The target was the PAZ domain of human Piwi-like protein 1, a module known for holding the 3′ end of small RNAs. The binding site spanned several strands, an adjacent helix and nearby loops, mixing aromatic side chains with many lysines and arginines.

Target sequence: TVLDFMFNFYHQTEEHKFQEQVSKELIGLVVLTKYNNKTYRVDDIDWDQNPKSTFKKADGSEVSFLEYYRKQYNQEITDLKQPVLVSQPKRRRGPGGTLPGPAMLIPELCYLTG

The starting design, a 68-residue minibinder with two helices: QSADEELEDELNYILDILEYQMFDIRTAMEAEGPSPALRRLYRNTRRMYNYNHRRYMAARARAAAAAQ

In silico complex, binder last:
Amino acid sequence: TVLDFMFNFYHQTEEHKFQEQVSKELIGLVVLTKYNNKTYRVDDIDWDQNPKSTFKKADGSEVSFLEYYRKQYNQEITDLKQPVLVSQPKRRRGPGGTLPGPAMLIPELCYLTG
Amino acid sequence: QSADEELEDELNYILDILEYQMFDIRTAMEAEGPSPALRRLYRNTRRMYNYNHRRYMAARARAAAAAQ
Repeated sequence: TVLDFMFNFYHQTEEHKFQEQVSKELIGLVVLTKYNNKTYRVDDIDWDQNPKSTFKKADGSEVSFLEYYRKQYNQEITDLKQPVLVSQPKRRRGPGGTLPGPAMLIPELCYLTG
Repeated sequence: QSADEELEDELNYILDILEYQMFDIRTAMEAEGPSPALRRLYRNTRRMYNYNHRRYMAARARAAAAAQ
């Protein structure tokens, strides 16, 4: 998994060096989501979010990534400290269309491609 | 960017939307009970998802083949 790949850098003694090295190695890569078999390019890593973080649904209520993936895909996220991957959509709507927010991905549920 | 790559990107976005719609319908069934109307809406949305997922996979495969 992408999470396993990130653990290769866990021996770094300083957290900012760990984060910097992981970002250097992952940003720009294409990952594959194991639950729905789609590919995304990693554009950024949000180190301030984790699987307990919430996002807002269309009705204004919030749900955590933990609950979303368990309910939607029957996937249990085990590492609650992992960061969230950010992938920007490339497709734009017609003239002047609004893009949705970026895709947010959980490293434990992604494979590296290639 | 090839036509197959453009289709792949478009379908990826469409699938993201459908994934959230299916989640919202499941949430509604949890809160209100699985009425016949909600069950039909979920089934129809899932059928649209499966159809577009097949198209996505085909476009991805064609784009990969053209890149070789």

All structures and outcomes here were computed from models of the interface, and none was measured.

At the start, the binder's first helix ran along the site. Its N12, L15, D16 and E19 surrounded target K38, while its Y20 and F23 met a patch around target Y68. The second helix touched target residues N36 to T39. Each variant was built from, and compared with, the best design so far, called the reference.

## Variant 1: positions 3, 16 and 26

Together, A3->P, D16->K and R26->K appeared highly detrimental to predicted binding. Binder D16 had formed a salt bridge with target K38 and a hydrogen bond to target Y40, while R26 had bonded to the target backbone at K71 and Q72. The new binder could not be placed reliably. A lysine facing K38 may have been repelled, though no single replacement could be blamed.

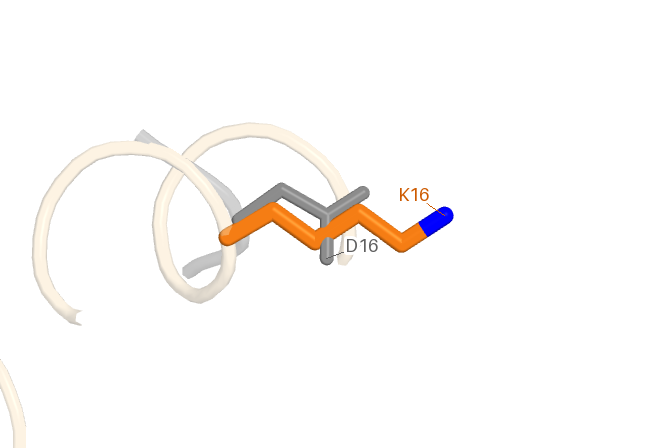
D16->K with the old binder laid onto the new pose, old side chain gray and new orange; target residues, blue in the close-ups, are too distant to appear here. In every panel, a dashed line is a polar contact in that particular model; the text goes by what most predictions agree on, which may be fewer bonds.

## Variant 2: positions 22, 23 and 27

The prediction for M22->L, F23->Q and T27->S against the target: strongly unfavorable. Binder F23 had nestled among target K57, V63, Y68, K71 and Q72, whereas M22 and T27 had only grazed the surface. No convincing complex emerged. Trading a well-packed ring for a polar amide was the likeliest cause, although it was not tested alone.

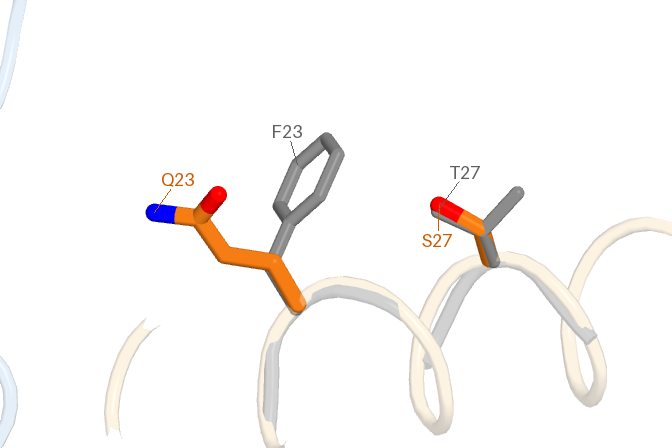
F23->Q and T27->S, with the old binder overlaid on the new pose and no target residue near enough to draw.

## Variant 3: positions 19, 27 and 60

Set against the reference, the E19->Y, T27->Y and R60->H variant had far inferior predicted binding. Binder E19 had paired with target K38 and hydrogen-bonded to target N36 and Q72, while R60 had engaged target N37 and T39. The binder's position became uncertain, plausibly because both helices lost polar anchors at once.

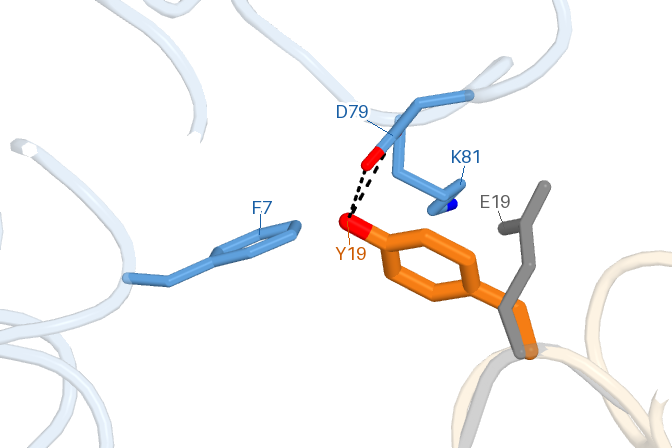
E19->Y near target F7, D79 and K81, with the old binder overlaid on the new pose.

## Variant 4: positions 12, 16 and 34

With N12->H, D16->Q and P34->A in the binder, the complex was expected to be slightly more stable. H12 kept the asparagine's packing against target K38 and Y40 and its bond to the T39 backbone, but lacked its hydrogen bonds to K38. Q16 merely brushed K38, giving up the aspartate's salt bridge and its bond to Y40. Binder position 34, in a loop, had no lasting contact either way.

These contacts did not explain the gain, but they suggested that position 16 could do without a negative charge. All three replacements entered the reference.

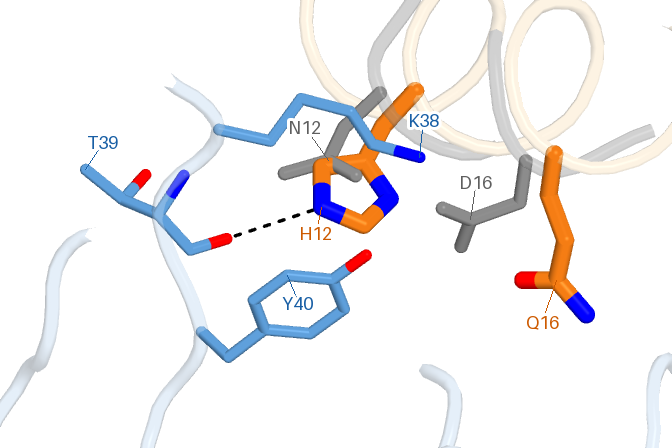
N12->H and D16->Q beside target K38, T39 and Y40.

## Variant 5: positions 13, 19 and 56

In the model, Y13->M, E19->L and Y56->S appeared very damaging to binding. Binder Y13 had rested on target P100, and Y56 had leaned on target K38 while hydrogen-bonding to T39. No dependable pose remained. Leucine cannot reproduce E19's salt bridge, and serine lacks tyrosine's reach, so the grip around K38 probably suffered from both sides.

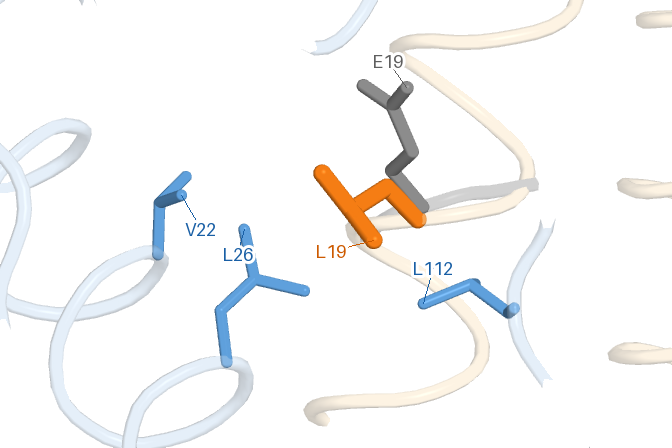
E19->L near target V22, L26 and L112, with the old binder superimposed on the new pose.

## Variant 6: positions 26, 27 and 41

The computed verdict on R26->L, T27->E and L41->A: favorable. Binder T27 had hardly reached target K57, but the longer, negatively charged E27 formed a salt bridge with it, despite lying close to target E67. L26 gave up the arginine's hydrogen bond to the target K71 backbone and only skimmed K71 and Q72. Position 41 made no steady contact, and binder R60 lost a hydrogen bond to target N37.

The new charge pair was a plausible source of the gain, though it was never isolated. All three replacements were carried forward.

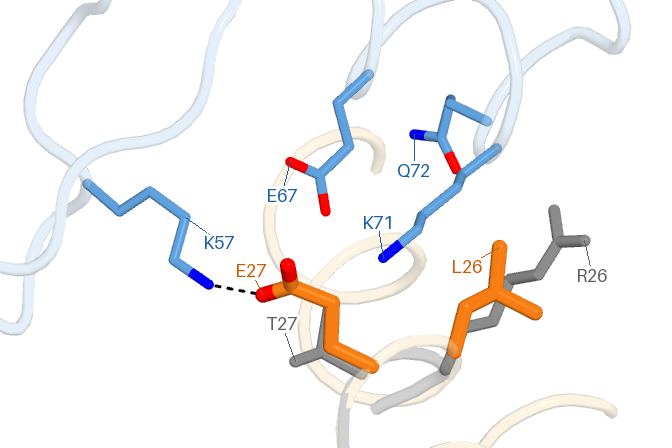
T27->E and R26->L with target K57, E67, K71 and Q72.

## Variant 7: position 15

Compared with the reference, the L15->G variant was predicted to bind less well. Leucine had packed against target K38, which glycine scarcely touched. New contacts elsewhere, including a salt bridge from binder E6 to target R93, did not compensate. The leucine probably helped cover the lysine's nonpolar stem, and glycine may also have loosened the helix.

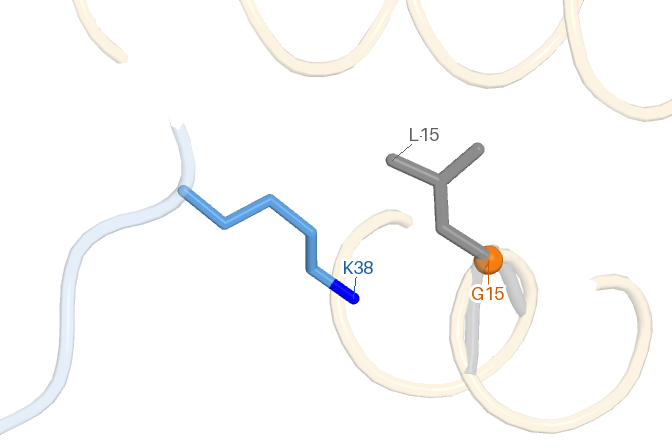
L15->G next to target K38.

## Variant 8: position 20

Once the binder acquired Y20->F, the modelled complex was much less stable. Y20 had packed against target Y68, and although phenylalanine kept the ring, the binder no longer had a trustworthy placement. The hydroxyl therefore seemed important, but the packing contact alone did not reveal why.

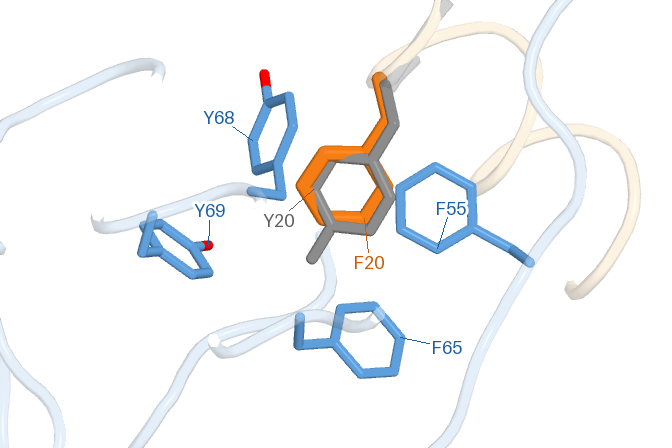
Y20->F among target F55, F65, Y68 and Y69, with the old binder overlaid on the new pose.

## Variant 9: positions 20, 22 and 37

Combining Y20->F, M22->L and A37->R appeared severely detrimental to computed binding. Binder M22 had only brushed target Q72, and A37 had no steady partner. The pose was again unresolved. Removing the Y20 hydroxyl had been enough to do this alone, and the other replacements offered no rescue.

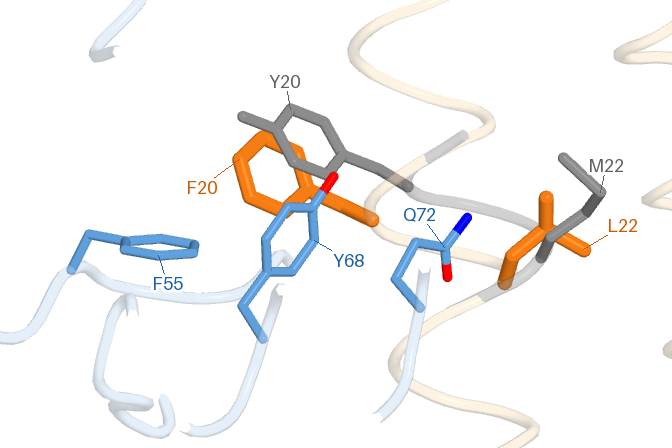
Y20->F and M22->L with target F55, Y68 and Q72.

## Variant 10: position 60

The predicted effect of R60->H on its own: unfavorable. Arginine had hydrogen-bonded to the backbone of target N37 and lain against T39, while histidine kept only a faint touch on T39. Binder Y20 also lost its packing with target Y68, and binder D24 its salt bridge to target K57. Histidine was probably too short to do the arginine's job.

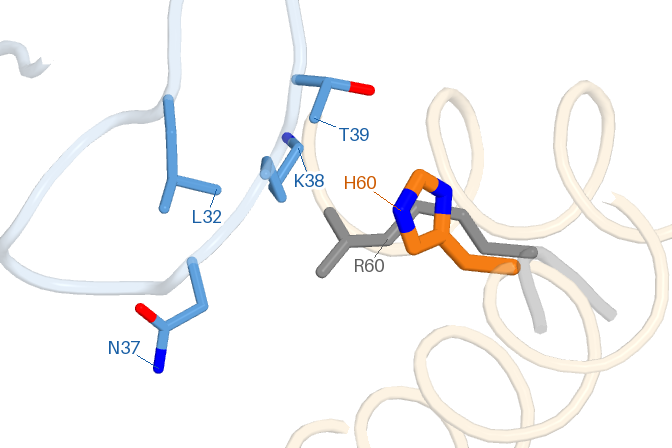
R60->H with target L32, N37, K38 and T39.

## Variant 11: position 26

Set beside the reference, the L26->H variant showed inferior modelled binding. Leucine's light contact with target K71 and Q72 disappeared, and binder F23 lost its packing against target V63. Binder E10 and E27 gained salt bridges to target R91 and K71, respectively, so the lost packing may have mattered more than the added charge pairs.

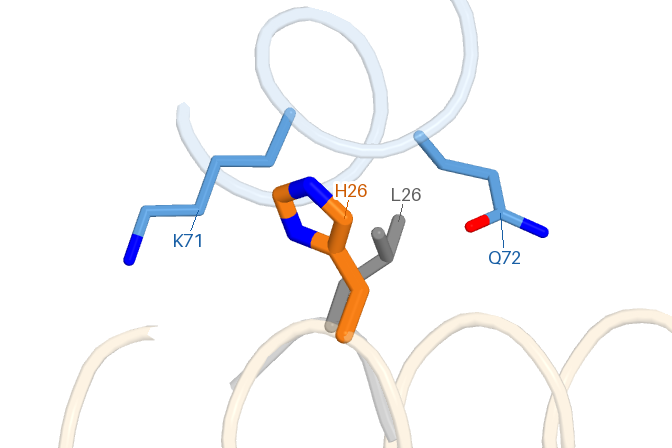
L26->H beside target K71 and Q72.

## Variant 12: position 59

With A59->V, the complex was expected to be less stable. Neither side chain touched the target steadily, so any effect was presumably indirect. Among several shifts, binder H12 lost a backbone hydrogen bond to target K38 seen in the reference, and binder E30 came near the like-charged target E67. Valine suits helices less well than alanine and may have disturbed the fit.

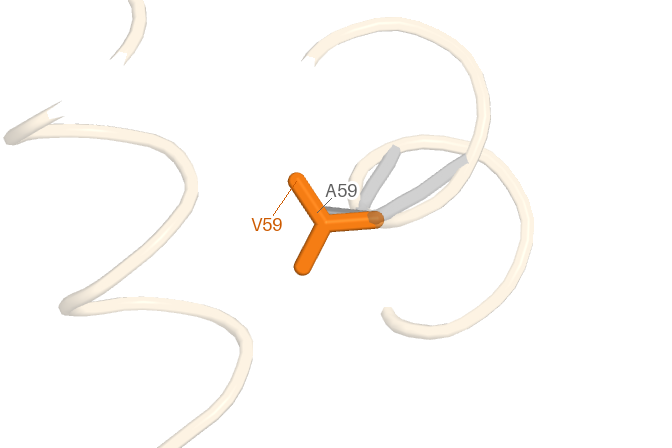
A59->V, with no target residue close enough to draw.

## Variant 13: positions 13, 20 and 60

As a set, Y13->N, Y20->L and R60->H appeared very harmful to predicted binding. They removed the rings that had met target P100 and Y68, along with the arginine that had reached target N37, and left no credible bound arrangement. This agreed with the single replacements at binder positions 20 and 60, but left Y13's contribution unknown.

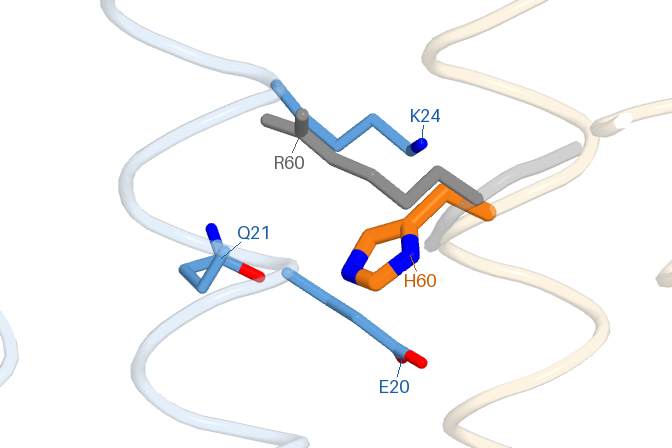
R60->H near target E20, Q21 and K24, with the old binder superimposed on the new pose.

## Variant 14: position 16

The computed result for Q16->S: slightly favorable. Glutamine had made only glancing contacts with target K38, P100 and G101, whereas serine formed a hydrogen bond to K38. A short side chain may have met the lysine while giving up less freedom of movement. S16 joined the reference.

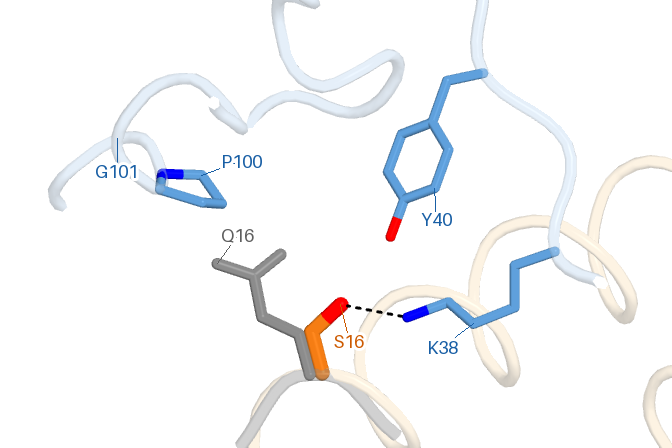
Q16->S with target K38, Y40, P100 and G101.

## Variant 15: positions 12, 16 and 27

Against the updated reference, the H12->F, S16->V and E27->N variant was predicted to bind far worse. Binder H12 had hydrogen-bonded to the target T39 backbone, S16 had bonded to target K38, and E27 had paired with target K57. The variant could not be positioned with confidence. Losing two polar side chains and a charge probably contributed, in unknown shares.

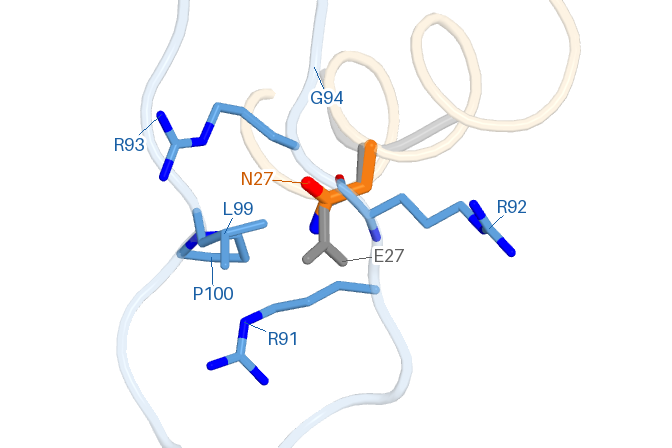
E27->N near target R91, R92, R93 and P100, with the old binder overlaid on the new pose.

## Variant 16: positions 10, 12 and 16

Given E10->Y, H12->N and S16->N, the binder was expected to form a less stable complex. N12 and N16 both hydrogen-bonded to target K38, but the histidine's packing against target K38 and Y40 was gone, as was its bond to the T39 backbone. Y10 lost the glutamate's marginal contact with target R91. Position 12 was a reasonable suspect, though asparagine had made those missing contacts in the starting design, so its neighbors probably mattered too.

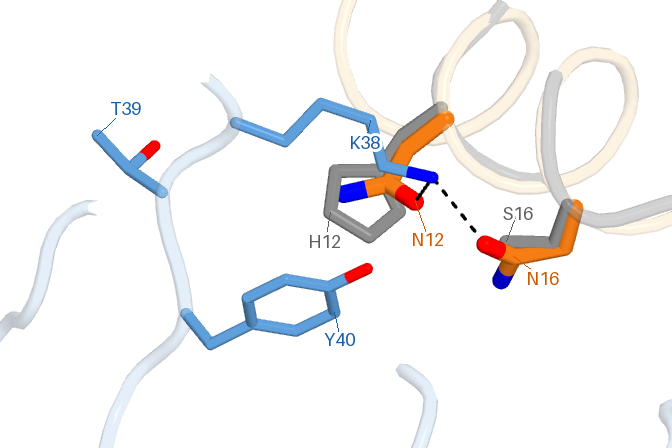
H12->N and S16->N beside target K38, T39 and Y40.

## The best design and its lessons

Variant 14 was the overall best, with far better predicted binding than the start and a confidently modelled interface. It carried N12->H, D16->S, R26->L, T27->E, P34->A and L41->A.

Final sequence: QSADEELEDELHYILSILEYQMFDILEAMEAEGASPALRRAYRNTRRMYNYNHRRYMAARARAAAAAQ

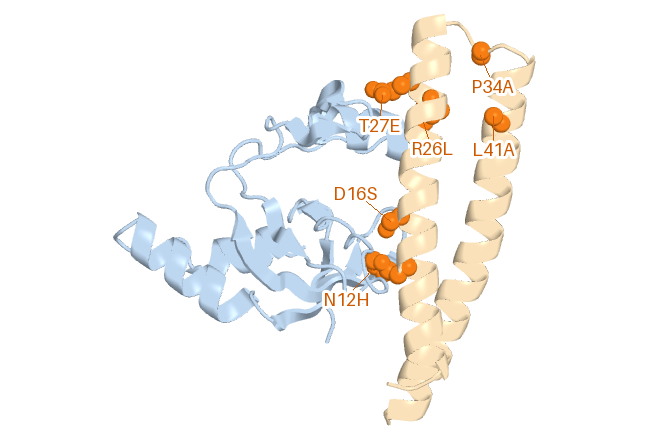
The whole final complex, with the target pale blue, the binder pale orange and side chains that differ from the start as orange spheres.

The predictions favored a binder that surrounded target K38 with both packing and polar partners: histidine at 12, leucine at 15, a small hydrogen-bonding residue at 16, glutamate at 19 and tyrosine at 56. A long arginine at 60 extended that grip to target N37 and T39. Around target F55 and Y68, they favored aromatic rings at binder positions 20 and 23, specifically tyrosine at 20. Beside these, the binder's acidic D24, E27 and E30 complemented target K57 and K71, while its D9 and Y13 met the target's basic loop at K90 and R93.

Support was most direct for binder L15, S16, Y20, L26 and R60, each compared through a single replacement; the other preferences rested on grouped replacements or contacts alone. The predictions argued against glycine at 15, phenylalanine at 20, histidine at 26 or 60 and valine at 59. Less certainly, they also disfavored a positive charge at 16, a polar residue at 23 and losing the acid at 19.